Nanobody substitutions against a Nocardiaceae N-acetyltransferase domain

Target, an N-acetyltransferase domain-containing protein from Nocardiaceae: MSTEVRLNTALERFEIHVDGAIAGYAEYQDTQSERAFVHTEIYPSYEGQGYGRDLLEAALNSTAADKLGALPMCPMVHHFIQTRPEYLVMVPHWARDSLNLPQ

Starting nanobody: QVKLQESGGGLVQPGESLTLSCAVSVRGFLIISTGWYRQAPGKQREMVASINVLGITKYLDSVKGRFTVSRDNTKNTVKLQMNSLKPEDTAIYYCNADAFNRPEPGNYWGQGTQVTVSS

This is the structural model for those sequences.
Amino acid sequence: MSTEVRLNTALERFEIHVDGAIAGYAEYQDTQSERAFVHTEIYPSYEGQGYGRDLLEAALNSTAADKLGALPMCPMVHHFIQTRPEYLVMVPHWARDSLNLPQ
Amino acid sequence: QVKLQESGGGLVQPGESLTLSCAVSVRGFLIISTGWYRQAPGKQREMVASINVLGITKYLDSVKGRFTVSRDNTKNTVKLQMNSLKPEDTAIYYCNADAFNRPEPGNYWGQGTQVTVSS
Repeated sequence: MSTEVRLNTALERFEIHVDGAIAGYAEYQDTQSERAFVHTEIYPSYEGQGYGRDLLEAALNSTAADKLGALPMCPMVHHFIQTRPEYLVMVPHWARDSLNLPQ
Repeated sequence: QVKLQESGGGLVQPGESLTLSCAVSVRGFLIISTGWYRQAPGKQREMVASINVLGITKYLDSVKGRFTVSRDNTKNTVKLQMNSLKPEDTAIYYCNADAFNRPEPGNYWGQGTQVTVSS
């Protein structure tokens, strides 16, 4: 079994591929200094197998490597970030109250 | 650009209902939260209700159970259903949005709509 997260710049999304088949994606829109995650999904046959975690870890790590902040504007990324301080620090302070995140 | 336009205010009797509507027009910005504030003469503006992009809502304690905020993304509107209105709900109601495109965080306001509940 092989798992790979790819950045698809044409579709503005990170994709997770399992054995060569797309299993899910995280769509984004970039502003000047933040990457806003606006829709994330794992296809039903791939749910419950850790692929969402793999996708979001790779996507947020890539975002940090690009020196961008993160705006969790979709439920999956929002839930993922809430209890992970290493990623919560990426959310700019001005957005945290509006996104119901700790200051 | 973010433009907010309120409608639906008016004069009502205690116990009656009103629905406020806010038309949201957005160009070049990401909106993360939209909501309603109110201000009575001589008082500070206070948050009444909000709904963020995730659908999470917040309410002023004194309006919980009487007011409901909702969003219709197909019409780009945010609504405030106000039931069981009381004289103390009399105020100018403002639509507000937090918009997120630098150069700096922005709060955007509509011009307001008057709600008057007769005593």

The site spans target strands (E12, Q29, A36, V38, L71), loops (T31, Q32, M73, C74, N100) and helices (P75, H78, W94, D97 to L99). Initially, the binder's CDR1 touches target M73, S98 and L99, CDR2 covers M73 to H78 and reaches D97, S98 and N100, and CDR3 meets W94 and S98.

Numbering is sequential along each chain rather than by an antibody scheme. Substitutions are always in the binder, and each variant is compared with the baseline, the best design so far. All structures and binding effects are computed, and none has been tested experimentally.

1. L to F at position 54 comes with P to R at position 103. L54 lies against target M73, C74, P75 and H78, while P103 grazes Q32. The variant ranks higher and becomes the baseline. F54 covers the same patch, plausibly filling it better, and R103 remains peripheral. Binder F100 gains packing on target A36 and M73, S33 gains a hydrogen bond to S98, and L30 loosens from M73.

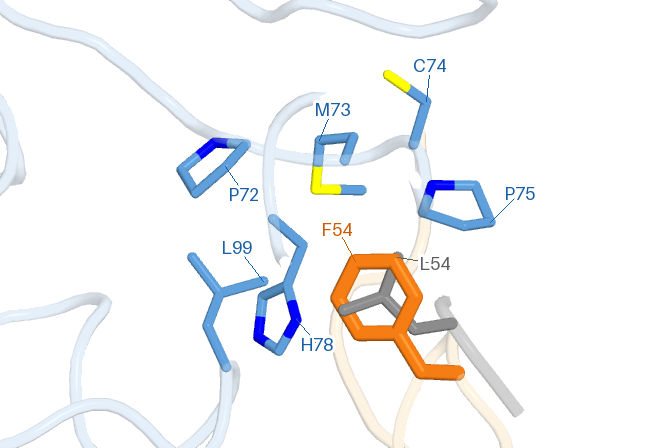
L to F at position 54 beside target M73, C74, P75 and H78, with the old side chain gray, the new one orange and the target blue. These views use one predicted model apiece and draw its polar contacts as dashes; only those that persist from model to model count as bonds in the text.

2. The substitutions are L to T at position 30, F to S at position 54 and P to H at position 105. L30 brushes target Q29, V38 and M73, F54 covers the M73 to H78 patch, and P105 rests on W94. Predicted affinity decreases sharply. H105 keeps its contact and T30 remains marginal, but S54 hardly reaches the patch, making lost nonpolar packing the likeliest cause.

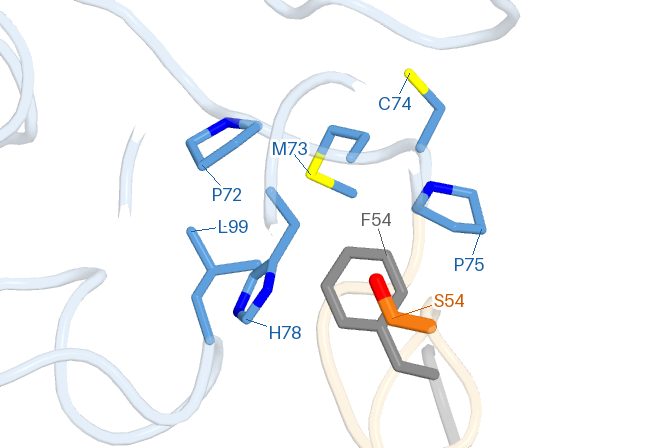
F to S at position 54, near target M73, P75 and H78.

3. This variant combines L to W at position 30, D to L at position 98 and N to S at position 101. L30 and N101 make only glancing contacts, and D98 hydrogen-bonds to target S98. Predicted binding is improved, and all three carry forward. W30 packs against target Q29 and V38, L98 meets W94, and binder R102 gains a hydrogen bond to Q29. The added packing may outweigh lost hydrogen bonds to target S98 and Q32.

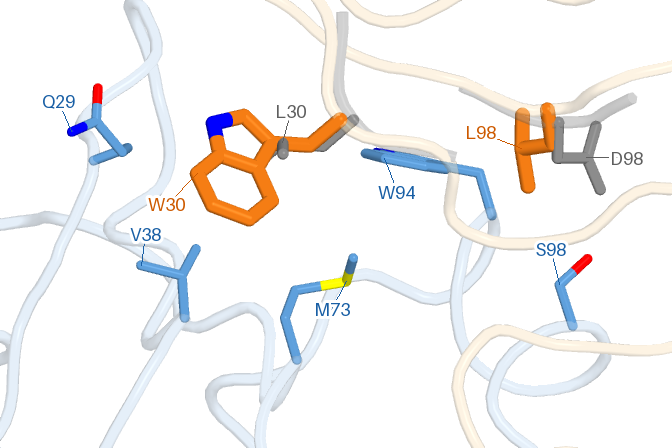
L to W at position 30 and D to L at position 98, with target Q29, V38, W94 and S98.

4. N to Y at position 52 joins F to L at position 54 and E to T at position 104. N52 hydrogen-bonds to the target S98 backbone, F54 sits on its patch, and E104 skims Q32. The variant ranks far lower, with no reliable binding pose. Leucine was accommodated at 54 in the starting design, so suspicion falls on the bulky Y52.

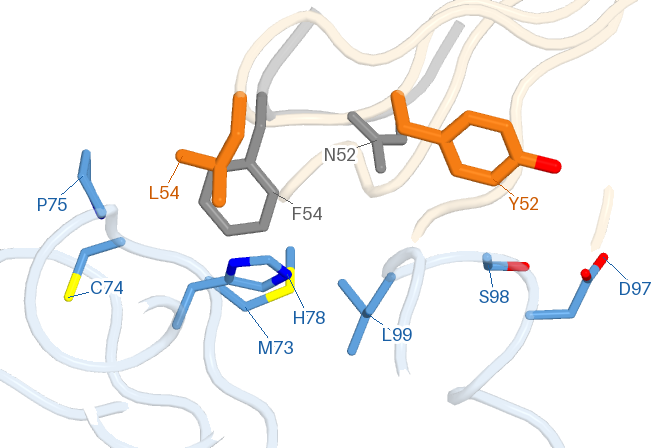
F to L at position 54 and N to Y at position 52, near target M73, H78 and S98.

5. F to N at position 54 replaces the ring on target M73 to H78, and R to L at position 103 alters a faint contact with Q32. Predicted binding is greatly reduced. N54 hydrogen-bonds to the target backbone at P72 and C74 but no longer packs against M73 or P75. Polar bonds appear to be a poor substitute for that coverage.

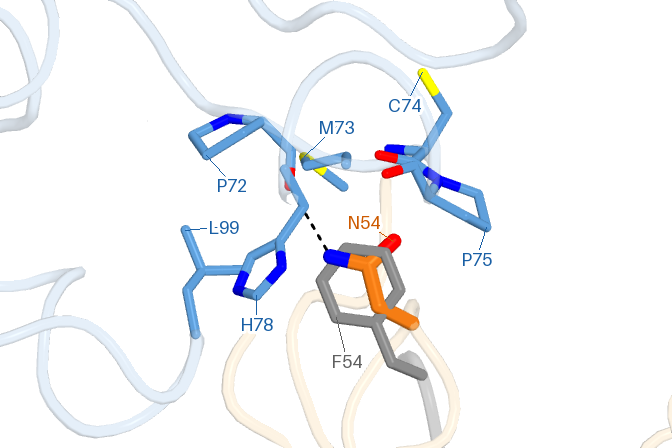
F to N at position 54, with target P72, C74 and H78.

6. F to D at position 54 is paired with S to R at position 101, changing the residue over target M73 to H78 and one just touching T31. The variant ranks much lower, and the model finds no dependable pose. Burying a carboxylate against a largely nonpolar patch would be costly, though R101 may contribute.

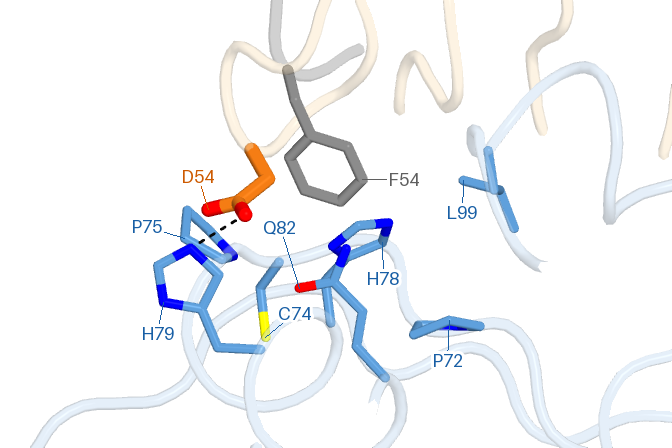
F to D at position 54, near target C74, P75 and H78.

7. The substitutions are F to H at position 54, on the same patch, and R to T at position 102. R102 forms a salt bridge with target E12 and a hydrogen bond with Q29. Predicted affinity decreases steeply. H54 bonds to the target P72 backbone but gives up packing on P75, T102 makes neither of arginine's bonds, and binder F100 loses its packing on L71. Either substitution could be responsible.

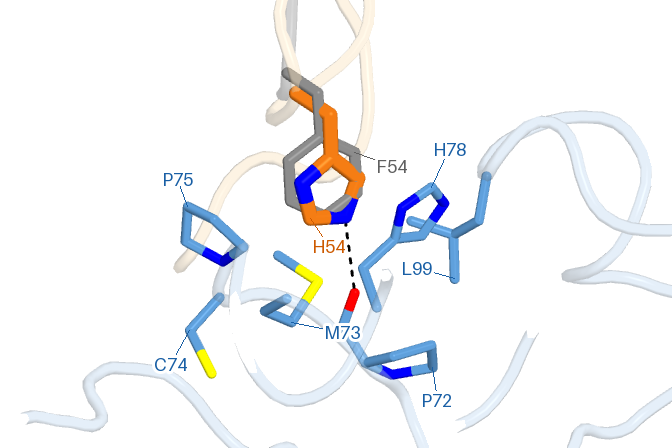
F to H at position 54, beside target P72, M73, C74 and H78.

8. L to H at position 98 and R to I at position 103 change residues that pack against target W94 and graze Q32, respectively. Predicted binding is essentially unchanged, so the baseline stays. H98 retains W94 and adds a hydrogen bond to target S98, while binder V53 loses its packing on M73. I103 is still peripheral, suggesting that arginine matters little there.

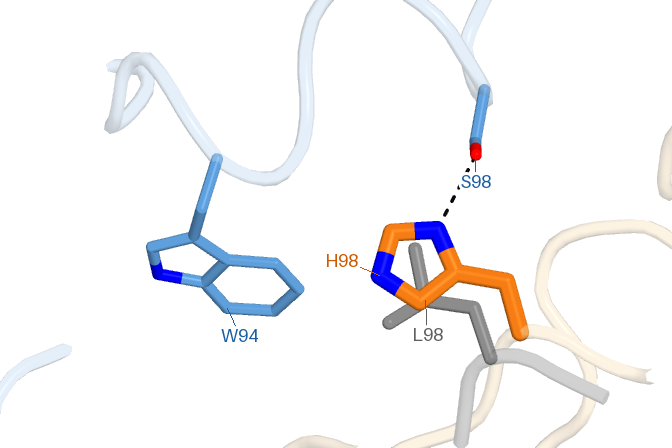
L to H at position 98, with target W94 and S98.

9. W to S at position 30 accompanies I to F at position 32. W30 lies on target Q29 and V38, and I32 nestles among M73, W94 and L99. The pair is expected to reduce affinity greatly. S30 keeps only a hydrogen bond to Q29, and F32 extends to L71. Binder V53, L98 and R102 all lose contacts, perhaps because the larger F32 displaces its surroundings.

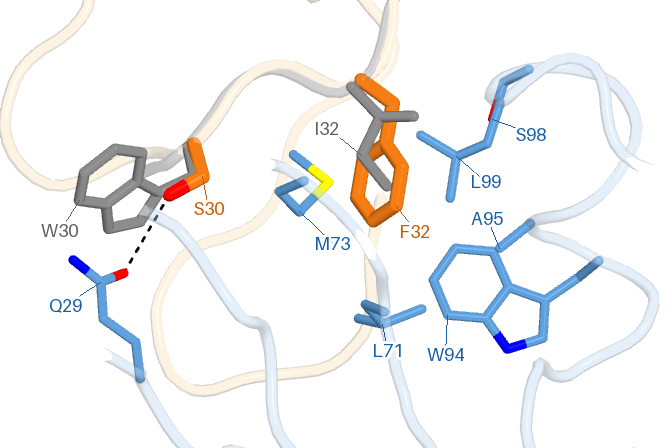
I to F at position 32 and W to S at position 30, with target Q29, L71, M73 and W94.

10. This variant has F to D at position 100 and R to Y at position 103. F100 packs against target T31, A36, L71 and M73, while R103 brushes Q32. It ranks far lower. D100 hydrogen-bonds to T31 but leaves A36 and M73 and sits near the like-charged E34, and binder R102 loses its bonds to E12 and Q29. Repulsion and poorer packing probably outweigh the hydrogen bonds gained.

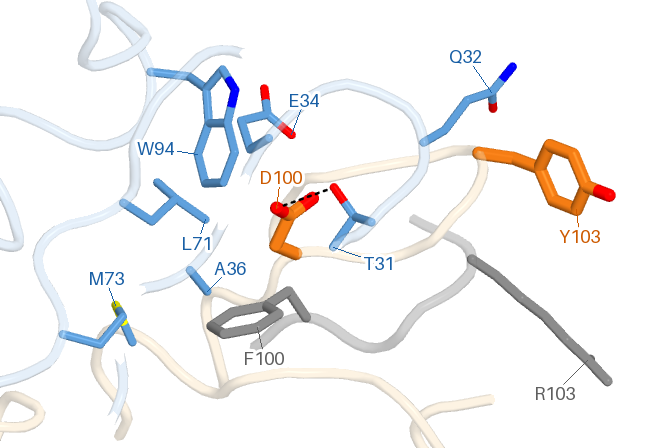
F to D at position 100 and R to Y at position 103, with target T31, Q32, E34 and L71.

11. F to W at position 100 changes the same packed ring, and S to G at position 101 removes a side chain barely reaching target T31. Predicted affinity decreases substantially. W100 gains target Q29 and W94 but loses M73, while binder L98 leaves W94 and R102 loses its E12 and Q29 bonds. The larger ring or the more flexible glycine may rearrange CDR3.

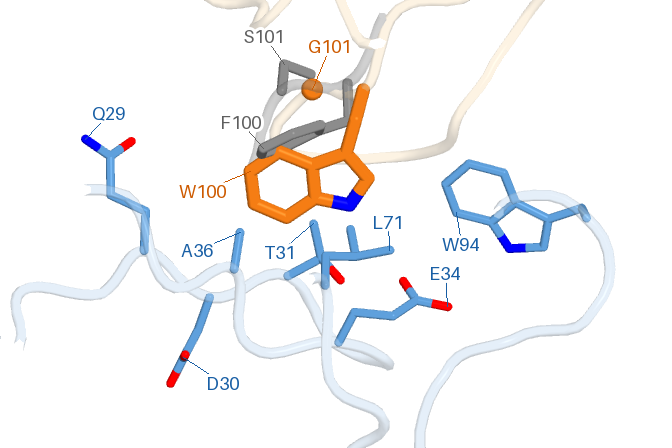
F to W at position 100 and S to G at position 101, with target Q29, T31, L71 and W94.

12. S to T at position 33 is combined with V to Y at position 53. S33 lightly touches target S98, and V53 rests on M73. Predicted binding is strongly reduced. T33 bonds to the S98 backbone, Y53 still meets M73, and binder R102 loses its Q29 bond. These contacts do not explain so large a drop.

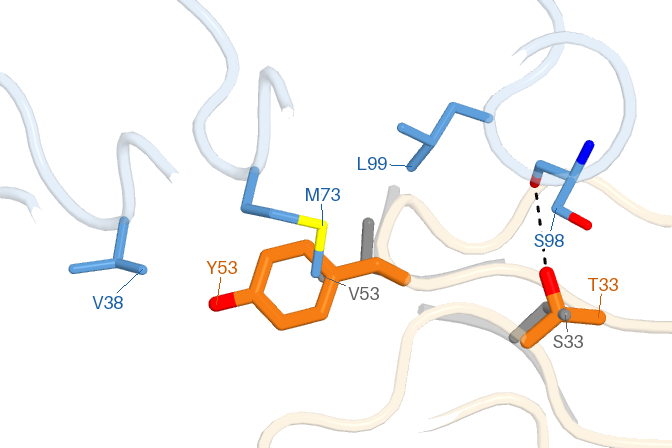
V to Y at position 53 and S to T at position 33, with target M73 and S98.

13. I to E at position 56 and P to A at position 105 replace residues lying against target N100 and W94, respectively. The pair is expected to enhance affinity and enters the baseline. E56 keeps its packing and adds a hydrogen bond to N100, A105 still meets W94, and binder S33 regains its bond to S98. A polar partner plausibly suits the N100 amide, although neither substitution is tested alone.

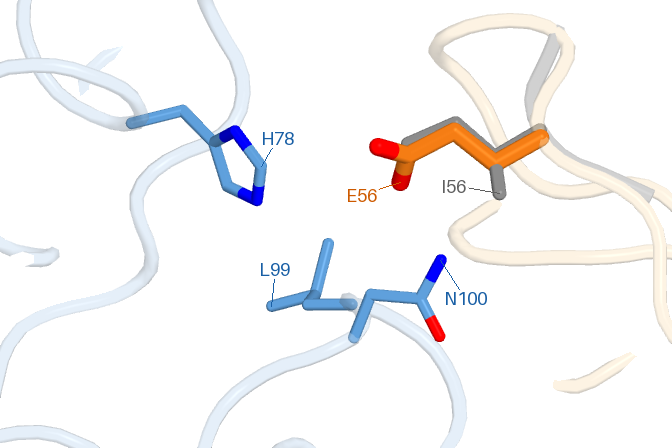
I to E at position 56, beside target N100.

14. V to A at position 53 and F to P at position 54 alter neighbors that share target M73, with F54 also covering C74, P75 and H78. The variant ranks much lower. A53 retains M73, but P54 trades C74 and P75 for L99, and binder R102 loses its E12 and Q29 bonds. Proline may both underfill the patch and constrain CDR2.

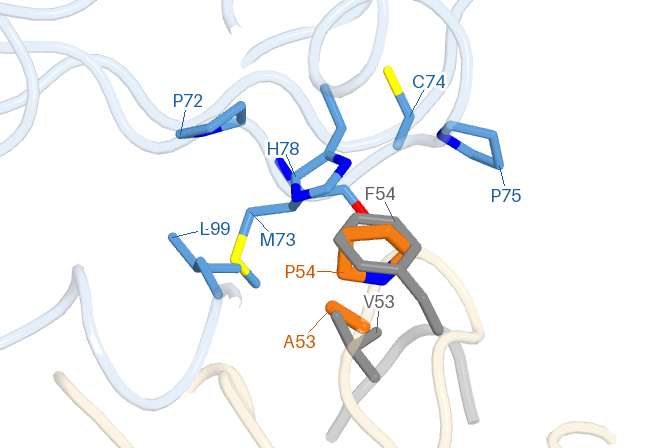
F to P at position 54 and V to A at position 53, with target M73, P75, H78 and L99.

15. The substitutions are I to F at position 32, L to F at position 98 and A to D at position 105. All three original residues touch target W94, and I32 also meets M73 and L99. Predicted binding is greatly reduced, and no pose is trustworthy. Added rings and a charge may overload the space around W94.

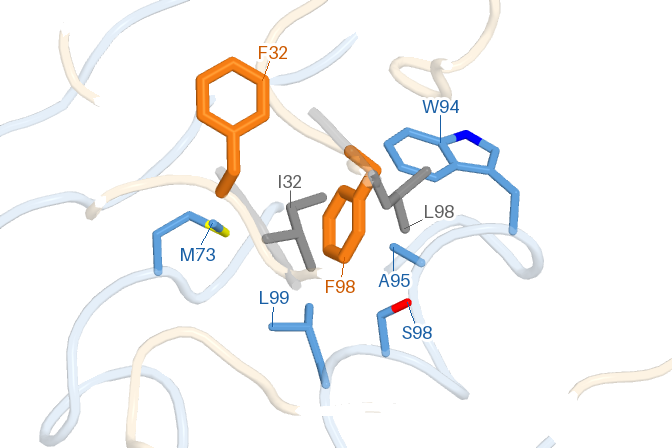
I to F at position 32 and L to F at position 98, near target M73, W94 and L99.

16. N to H at position 52, F to Y at position 100 and R to Y at position 102 come together. N52 bonds to the target S98 backbone, F100 packs around A36 and L71, and R102 holds E12 and Q29. The variant ranks far lower, with its placement uncertain. Tyrosine cannot form the E12 salt bridge, but the cause cannot be assigned to one substitution.

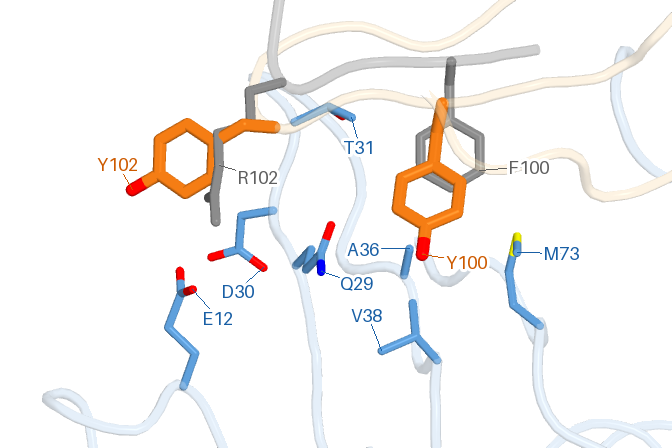
F to Y at position 100 and R to Y at position 102, near target E12, Q29 and A36.

17. W to E at position 30 is paired with E to W at position 56. W30 covers target Q29 and V38, and E56 bonds to N100. Predicted binding is about unchanged, and the baseline is kept. E30 packs against and hydrogen-bonds to Q29, whose bond to binder R102 disappears, while W56 lies against H78 and N100. Both positions may be permissive, or a gain may offset a loss.

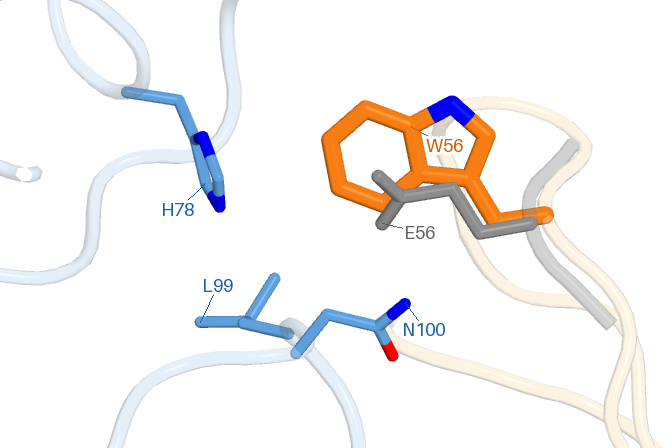
E to W at position 56, with target H78 and N100.

18. This variant has W to S at position 30, S to T at position 33 and K to N at position 58. W30 packs against target Q29 and V38, S33 bonds to S98, and K58 bonds to N100 and the D97 backbone while forming a salt bridge with D97. Predicted affinity decreases. S30 bonds to Q29 without packing, T33 only grazes S98, N58 retains just N100, and binder R102 loses its Q29 bond. Losing the D97 charge pair probably contributes.

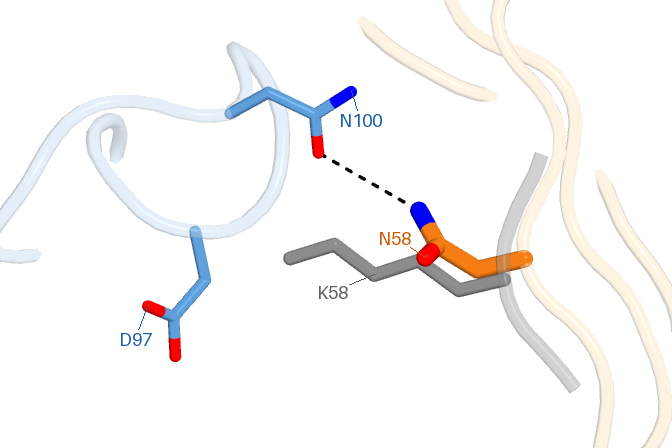
K to N at position 58, with target D97 and N100.

The best design overall is variant 13, which carries the substitutions of variants 1, 3 and 13. It ranks far higher than the start and has a confidently predicted interface.

Final nanobody: QVKLQESGGGLVQPGESLTLSCAVSVRGFWIISTGWYRQAPGKQREMVASINVFGETKYLDSVKGRFTVSRDNTKNTVKLQMNSLKPEDTAIYYCNALAFSRREAGNYWGQGTQVTVSS

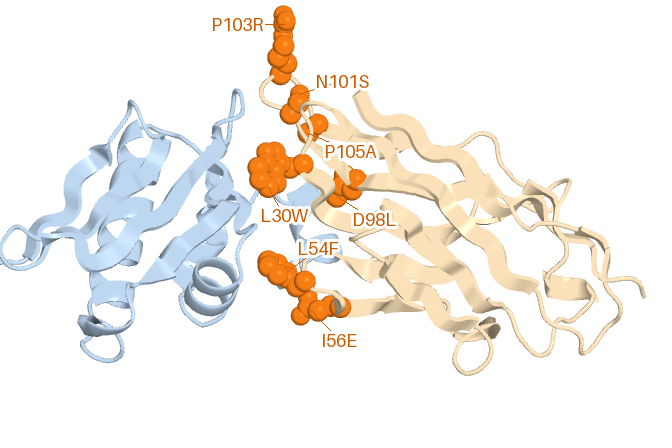
The final complex, with the target pale blue, the binder pale orange and side chains that differ from the start as orange spheres.

The predictions favor a nonpolar core around target M73, with the caveat that every variant changes several residues. The most consistent preference is binder F54 over M73 to H78. F100 fits against A36 and L71, and compact I32 and V53 complete the packing. Around that core, the favored polar contacts are binder N52 and S33 with target S98, K58 with D97, and R102 with E12.

The edges appear more flexible. Leucine or histidine at binder position 98 can meet target W94, position 103 makes little contact, and tryptophan and glutamate can swap between positions 30 and 56. The predictions disfavor small, polar or charged residues at 54, an acid at 100 near target E34, larger rings at 100, rings at 32 or 52, and short side chains at 30. Extra hydrogen bonds seldom appear to compensate for lost core packing.